# Designing a minibinder against the pilus assembly protein PilZ

The target is the pilus assembly protein PilZ from Lysobacter, and the binder is a single chain of 94 residues.

Target sequence: MNNAEYRNATRRDIHGSFDVVDTMTGQRIGQLLDLSASGLQVNSLLPLVQDALYQWRFPLPAGAGQATEEIECGVHVLWVDSENPGEYSAGGRFIQISTEARDRIRDWCEGS

Starting binder sequence: MSAEEIAKKMLKRIEPWAEYLGDEGYSEIEVAARIGLYLIFVYPSTDEAIEIVEELKKQSKDPRLKEFFETLLEFLKEGEIDEAIEYLRSYIRQ

Co-folded model of the target and the binder:
Amino acid sequence: MNNAEYRNATRRDIHGSFDVVDTMTGQRIGQLLDLSASGLQVNSLLPLVQDALYQWRFPLPAGAGQATEEIECGVHVLWVDSENPGEYSAGGRFIQISTEARDRIRDWCEGS
Amino acid sequence: MSAEEIAKKMLKRIEPWAEYLGDEGYSEIEVAARIGLYLIFVYPSTDEAIEIVEELKKQSKDPRLKEFFETLLEFLKEGEIDEAIEYLRSYIRQ
Repeated sequence: MNNAEYRNATRRDIHGSFDVVDTMTGQRIGQLLDLSASGLQVNSLLPLVQDALYQWRFPLPAGAGQATEEIECGVHVLWVDSENPGEYSAGGRFIQISTEARDRIRDWCEGS
Repeated sequence: MSAEEIAKKMLKRIEPWAEYLGDEGYSEIEVAARIGLYLIFVYPSTDEAIEIVEELKKQSKDPRLKEFFETLLEFLKEGEIDEAIEYLRSYIRQ
């Protein structure tokens, strides 16, 4: 899957505070900015590295009649943008995510 | 979390990530290089990074991964962080 394919997936902006946690170290990365079935953008407190691989966990807002679900995924960070320490933004693609989790994200992105 | 436990978790990701990305041409060494980039920037203390890479080398069963981590260790122990990054990026196809 290439960068153009990741950009074509339906994306939805995140409103609210949804923490992203690194599951290998337990560190809080920061907040989700947007989400699609193929990837995500985050606002990070840590200096993320282009081309590094991460294992992250974050909540997905619950659908009607369901509790908030945690999504765990592998992420390949494709770009990082920073103007100040502690103010990093980054975009990444999923390199490992369950079919169920990807379907839940897709449904969330395509809902109103 | 100890360096031994962190290294164990990282090694557990190499095969499945390489298999998942195999259609795009990733190898286990390239995945390990991308983990190396993560280590350099998540652990700003060189001593912490060295401890984890020593465990990665010790626990790796593939001689090619052991040699890769040995080379990375040499850069880190000499404080040659820019050279370590260049070495890691030489395995990254982009």

No binding was ever measured: the structures, the contacts and every effect on affinity described here are a model's predictions.

The site on the target is built mainly from strands. One runs from Asp51 to Gln55, a second covers Glu72 to His76, and a third contributes Arg93, Ile95 and Gln96. Beside them sit Asp22 and two loop segments, Thr23 to Thr25 and Val49 to Gln50. The surface is mixed: Leu53, Tyr54, Ile95 and Met24 offer greasy or aromatic contact, while Asp22 and Asp51 carry negative charge and Arg93 positive charge.

In the starting design, helices 1 and 2 of the binder supplied most of the contacts, and Arg89 on helix 5 reached Asp51. Each round below tested one or two substitutions on the running best, which at first was the starting design.

## Round 1: R34Y

Replacing Arg34 with tyrosine was expected to reduce affinity, so the running best did not change. Arg34 sits on helix 2 of the binder, where it formed a salt bridge with the target's Asp51, hydrogen-bonded to that residue's backbone and to His76, and packed against Leu53. Tyrosine has no positive charge to pair with Asp51, which probably contributed to the loss. The model could not place the new side chain with confidence, so its own contacts remain unknown.

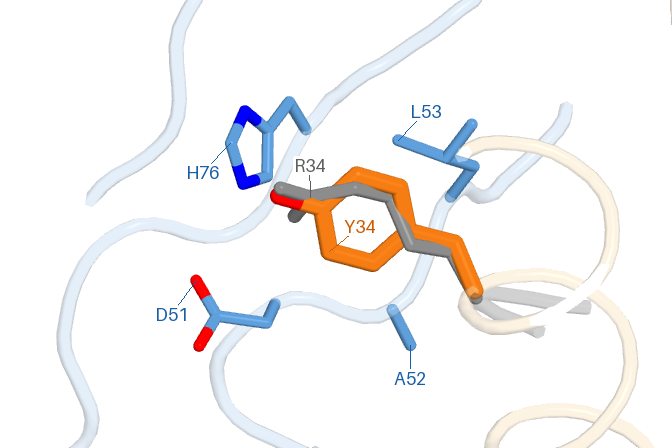
Close-up of R34Y with target residues Asp51, Ala52, Leu53 and His76; the old side chain is gray, the new one orange and the target blue. Dashes in these pictures mark polar contacts in a single prediction; a bond that most other predictions lack is treated as absent in the text.

## Round 2: I92L

Swapping Ile92 for leucine left predicted affinity about level, and the running best stayed in place. This helix 5 residue had no steady contact with the target beforehand, and Leu92 made only a marginal one with Asp51. Elsewhere, the binder's Tyr20 lost its packing on Gln96. Isoleucine and leucine are similar in size and greasiness, so a small effect at the edge of the interface is unsurprising.

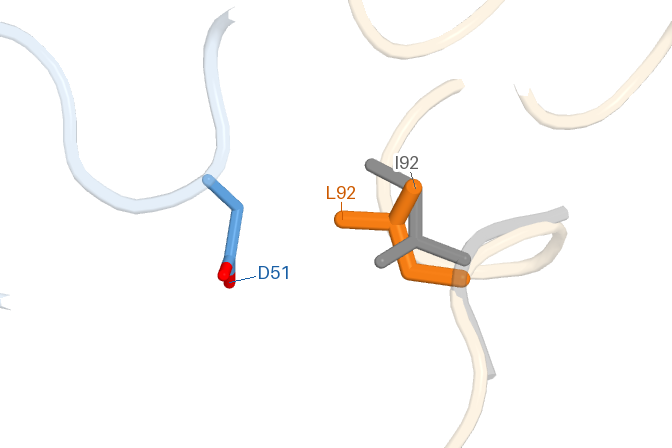
Close-up of I92L with target residue Asp51.

## Round 3: K9Y and Y38L

Together, K9Y on helix 1 and Y38L on helix 2 made a poorer predicted binder, and neither was kept. Lys9 had only grazed the target's Thr23 and Met24. Tyr38 was far more engaged, with a hydrogen bond to Asp22 and packing on Asp22, Met24 and Tyr54. Leucine cannot make a side-chain hydrogen bond, a likely cost at position 38. Neither new side chain was placed reliably, however, and the pair was not separated, so the blame cannot be assigned.

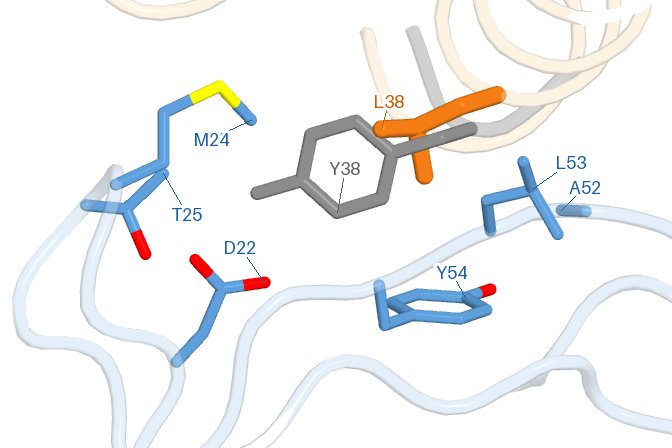
Close-up of Y38L with target residues Asp22, Met24, Thr25, Ala52, Leu53 and Tyr54.

## Round 4: I6Y and F41M

I6Y on helix 1 and F41M on helix 2 brought no clear change in predicted affinity, so the running best stood. Tyr6 packed on the target's Thr25, where Ile6 had only brushed Met24. Met41 kept the packing on Val49 that Phe41 had provided, perhaps because both side chains are large and nonpolar. The binder's Met1 lost its contact with Met24. Any small opposing effects of the two substitutions would be hidden in the combined result.

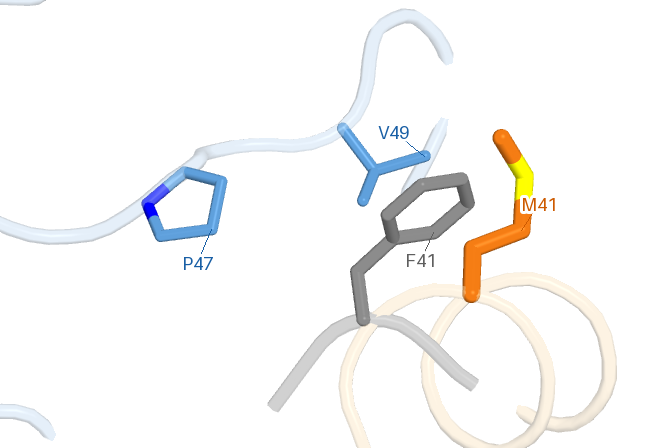
Close-up of F41M with target residues Pro47 and Val49.

## Round 5: R34E

Glutamate at position 34 was disfavored by the calculation, and Arg34 remained. The substitution reversed the charge of a residue that had been paired with the target's Asp51. Two negative side chains in the same neighborhood would be expected to repel, a plausible reason for the predicted loss. The modelled position of Glu34 was too uncertain to show what it touched.

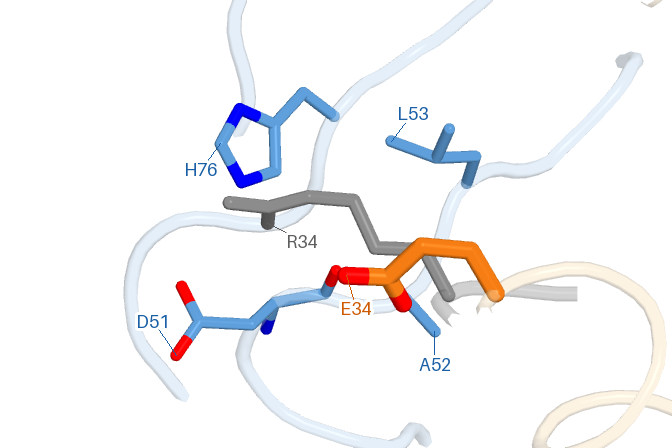
Close-up of R34E with target residues Asp51, Ala52, Leu53 and His76.

## Round 6: R89W

With tryptophan in place of Arg89 on helix 5, the design was predicted to bind about as well as before; the running best was retained. Arg89 had formed a salt bridge with the target's Asp51, whereas Trp89 packed against the same residue. The broad aromatic surface may have made up for the lost charge pairing. Tyr20 of the binder also lost its contact with Gln96.

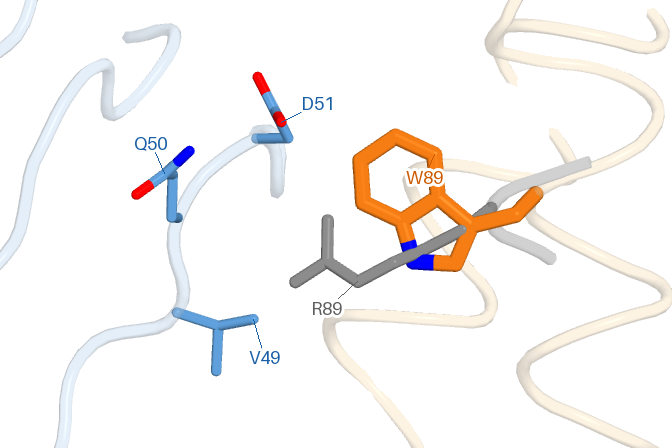
Close-up of R89W with target residues Val49, Gln50 and Asp51.

## Round 7: K9R and R34Y

K9R combined with R34Y gave a predicted loss, and the running best carried on unchanged. The arginine at position 9 preserved the positive charge of Lys9, while position 34 again gave up its charged and polar contacts with Asp51 and His76. R34Y had also been unfavorable alone in round 1, so K9R brought no visible rescue. Both new side chains were poorly defined in the model, which leaves the effect of K9R itself open.

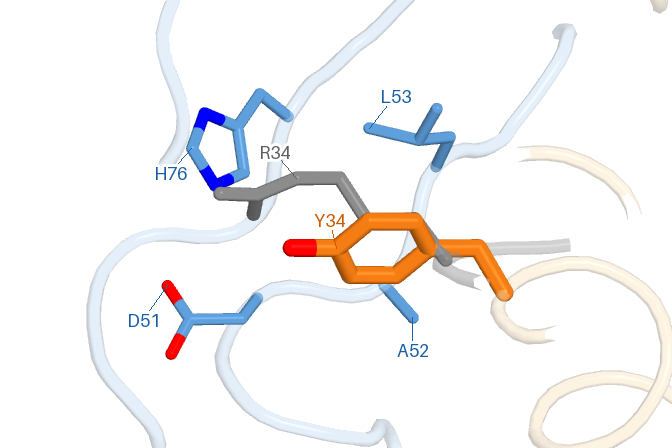
Close-up of R34Y with target residues Asp51, Ala52, Leu53 and His76.

## Round 8: F41Y

Exchanging Phe41 for tyrosine made no real difference to predicted affinity, and phenylalanine stayed. Both side chains packed on the target's Val49 from helix 2. Tyrosine keeps the aromatic ring and adds a hydroxyl group, which gained no listed contact here. The retained packing fits the neutral result.

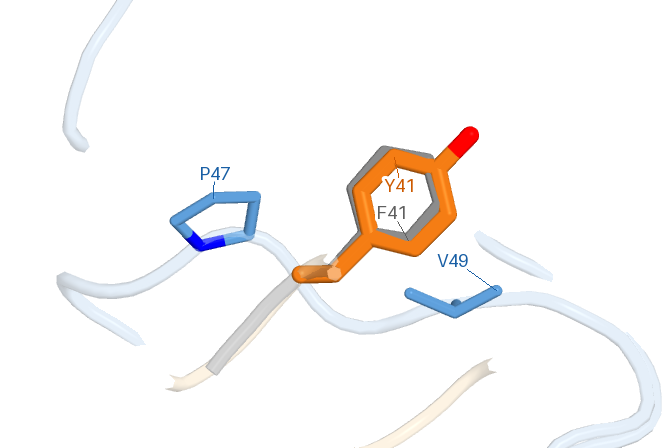
Close-up of F41Y with target residues Pro47 and Val49.

## Round 9: K9E

Turning Lys9 into glutamate gave a large predicted gain, and K9E became part of the running best. Lys9 had only skimmed the target's Thr23 and Met24; Glu9 packed on Met24. Arg13, one turn further along the binder's helix 1, also gained packing on Gln55. These additions point the right way but look modest beside the size of the predicted improvement, and the contacts do not fully explain it.

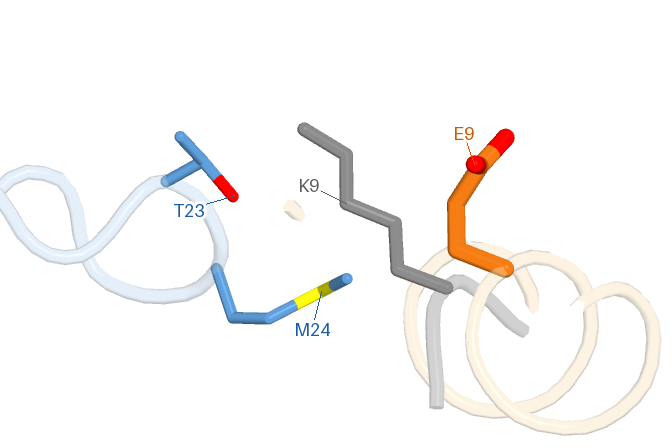
Close-up of K9E with target residues Thr23 and Met24.

## Round 10: R34D

Aspartate at position 34 was predicted to weaken binding greatly, so the design with Glu9 and Arg34 went forward. As with glutamate in round 5, a negative side chain replaced the arginine that had paired with the target's Asp51. Repulsion between like charges is again a reasonable inference. Asp34 could not be positioned with confidence, so no replacement contact can be claimed.

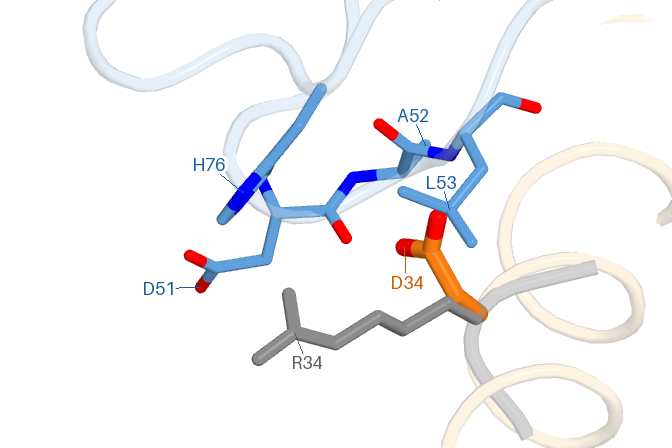
Close-up of R34D, with the variant laid onto the earlier design's pose, and target residues Asp51, Ala52, Leu53 and His76.

## Round 11: R34M

Methionine at position 34 made a far better predicted binder, and R34M joined K9E in the running best. The salt bridge with Asp51 disappeared, but Met34 packed on Asp51, Leu53 and His76, and its backbone hydrogen-bonded to the backbone of Leu53. Leu37 of the binder gained packing on Ala52. An uncharged, greasy side chain probably suits Leu53. That does not explain why tyrosine, also uncharged, had fared worse here.

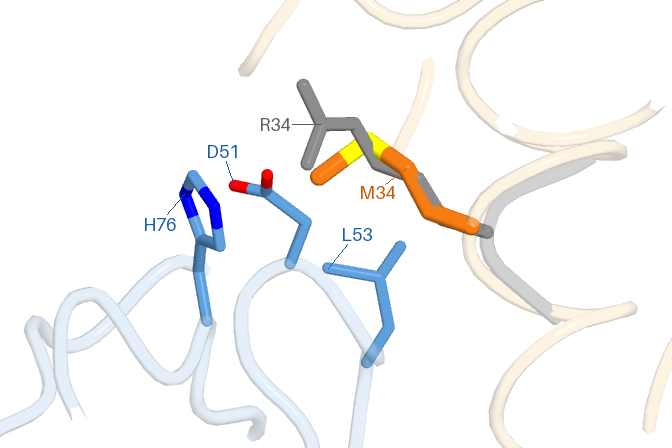
Close-up of R34M with target residues Asp51, Leu53 and His76.

## Round 12: F41L and R89Q

F41L and R89Q together were expected to reduce affinity sharply, and both were dropped. Leu41 still packed on the target's Val49. Arg89, by contrast, had held a salt bridge with Asp51 and a hydrogen bond to the backbone of Gln50, and Gln89 kept no steady contact. Hydrogen bonds from the binder's Arg13 to Gln55 and from Gln94 to Asp51 vanished too. The loss of charge at position 89 is a likely contributor, but the two substitutions were never tested apart.

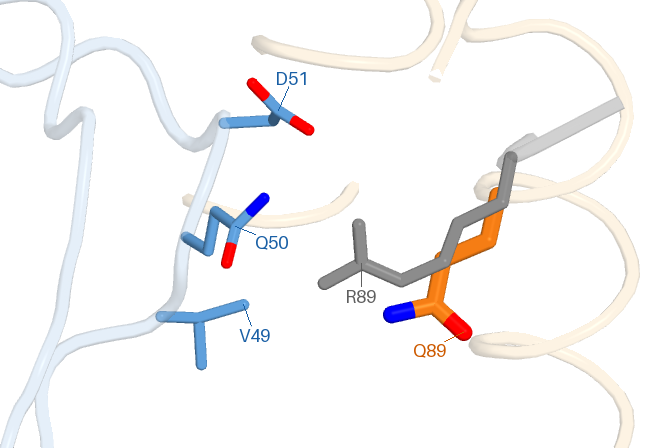
Close-up of R89Q with target residues Val49, Gln50 and Asp51.

## Round 13: W17Y and Y26W

The pair W17Y, on helix 1, and Y26W, in a loop, was favored by the calculation, and both entered the running best. Trp17 had packed on the target's Leu53, Ile95 and Gln96; Tyr17 kept only Ile95 but added a side-chain hydrogen bond to that residue's backbone. Tyr26 had hydrogen-bonded to Arg93, whereas Trp26 packed on Arg93 and Ile95. Arg13 gained contacts with Cys73 and the backbone of Gln96, and Tyr38 gained packing on Met24. Tyr20 lost Ile95, and Gln94 lost Asp51. Larger aromatic surface at position 26 may have helped, but the gain belongs to the pair.

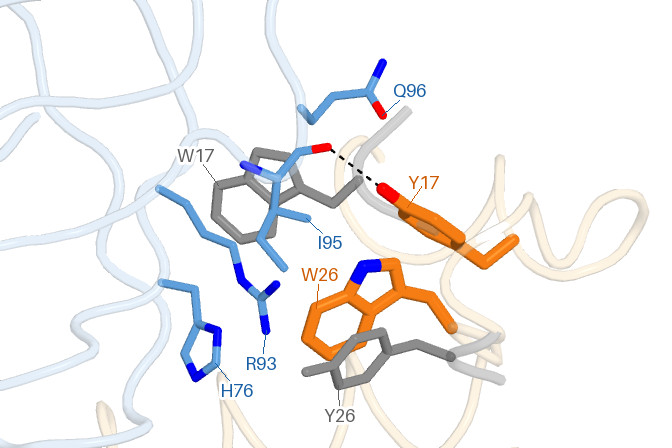
Close-up of W17Y and Y26W, with the old binder laid onto the new pose, and target residues His76, Arg93, Ile95 and Gln96.

## Round 14: M34R and Y38R

Restoring arginine at position 34 while also placing one at position 38 left predicted affinity roughly where it was, so Met34 and Tyr38 were kept. Arg34 recovered hydrogen bonds to His76 and the backbone of Asp51, though not the salt bridge. Arg38 exchanged tyrosine's hydrogen bond with Asp22 for a salt bridge, and lost packing on Met24 and Leu53. The binder also shifted on the target, costing Arg13 and Tyr17 their hydrogen bonds to the backbones of Gln96 and Ile95. Gains and losses may have offset each other.

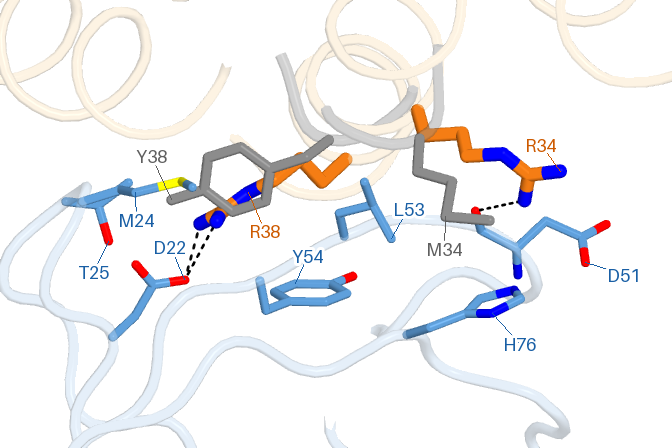
Close-up of Y38R and M34R with target residues Asp22, Met24, Thr25, Asp51, Leu53, Tyr54 and His76.

## Round 15: Y38R

On its own, Y38R was a much poorer predicted binder, and Tyr38 was retained. Arg38 formed a salt bridge with the target's Asp22 and still packed on Met24 and Tyr54, but its contact with Leu53 was gone. The binder shifted again, with the same backbone hydrogen bonds lost from Arg13 and Tyr17. Opposite charges alone evidently did not compensate in the model. Set against round 14, this suggests that Arg34 softened the penalty of Arg38.

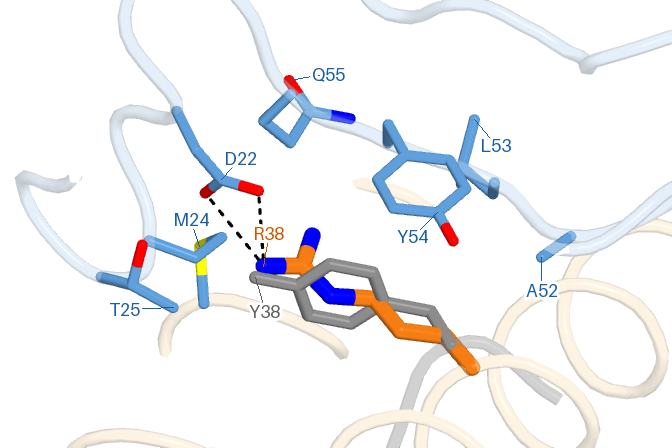
Close-up of Y38R with target residues Asp22, Met24, Thr25, Ala52, Leu53, Tyr54 and Gln55.

## Round 16: L21M and Y38R

L21M alongside Y38R brought another large predicted loss, and neither was adopted. Position 21, in a loop, had no steady target contact with either side chain. Arg38 again paired with Asp22 and packed on Met24, and it hydrogen-bonded to the backbone of Leu53, but packing on Tyr54 was lost. The pose moved, and Met1, Met10 and Arg13 of the binder each lost a contact. Losing tyrosine's aromatic packing is a plausible part of the cost, and L21M offered no visible remedy.

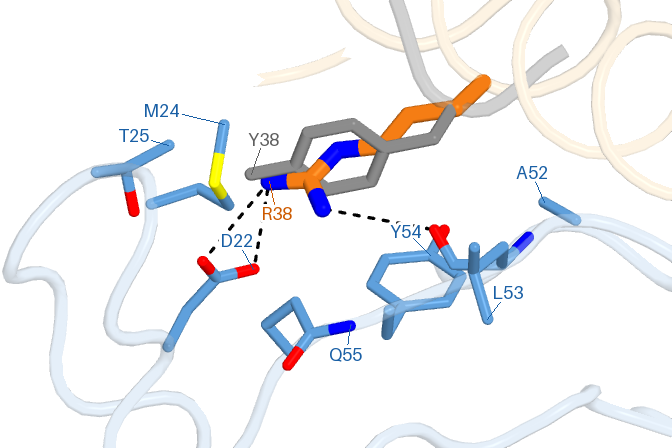
Close-up of Y38R with target residues Asp22, Met24, Thr25, Ala52, Leu53, Tyr54 and Gln55.

## The best design

The overall best was the design from round 13, carrying K9E, W17Y, Y26W and R34M. It was predicted to bind far better than the starting design, with a confidently modelled interface.

Final binder sequence: MSAEEIAKEMLKRIEPYAEYLGDEGWSEIEVAAMIGLYLIFVYPSTDEAIEIVEELKKQSKDPRLKEFFETLLEFLKEGEIDEAIEYLRSYIRQ

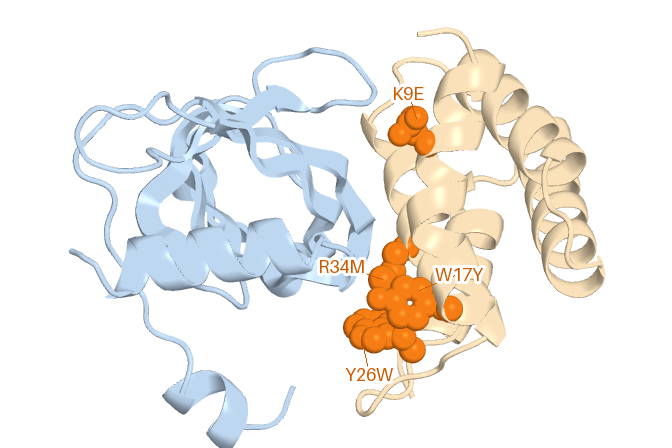
The whole final complex, with the target pale blue, the binder pale orange and the side chains that differ from the start shown as orange spheres.

## What this target wants from a binder

The predictions favor a binder whose helix 2 lies along the target's Asp51 to Tyr54 strand. At position 34, facing Leu53 and His76, methionine did best with Tyr38 in place. Arginine was workable, while tyrosine, glutamate and aspartate were all unfavorable. Acidic residues are best avoided there, close to Asp51.

Position 38 favors tyrosine, which combines a hydrogen bond to Asp22 with packing on Met24, Leu53 and Tyr54. Arginine gained a salt bridge but was costly unless position 34 was also arginine; leucine was tested only within an unfavorable pair. Position 41 needs a sizeable nonpolar or aromatic side chain against Val49: phenylalanine and tyrosine were equivalent, methionine looked similar in a pair, and leucine remains unresolved.

On helix 1, glutamate at position 9 was strongly favored over lysine, for reasons the contacts only partly show. Near Ile95 and Arg93, tyrosine at 17 with tryptophan at 26 is a favored combination, though their separate contributions are unknown. On helix 5, position 89 should keep a firm hold on Asp51, through arginine's charge or perhaps tryptophan's surface, which was neutral in the starting design. Glutamine lost that hold, in a pair that fared badly.

The broader lesson is to match the greasy strand with well-packed side chains, keep negative charge away from Asp51, and not expect a new salt bridge to repay lost packing.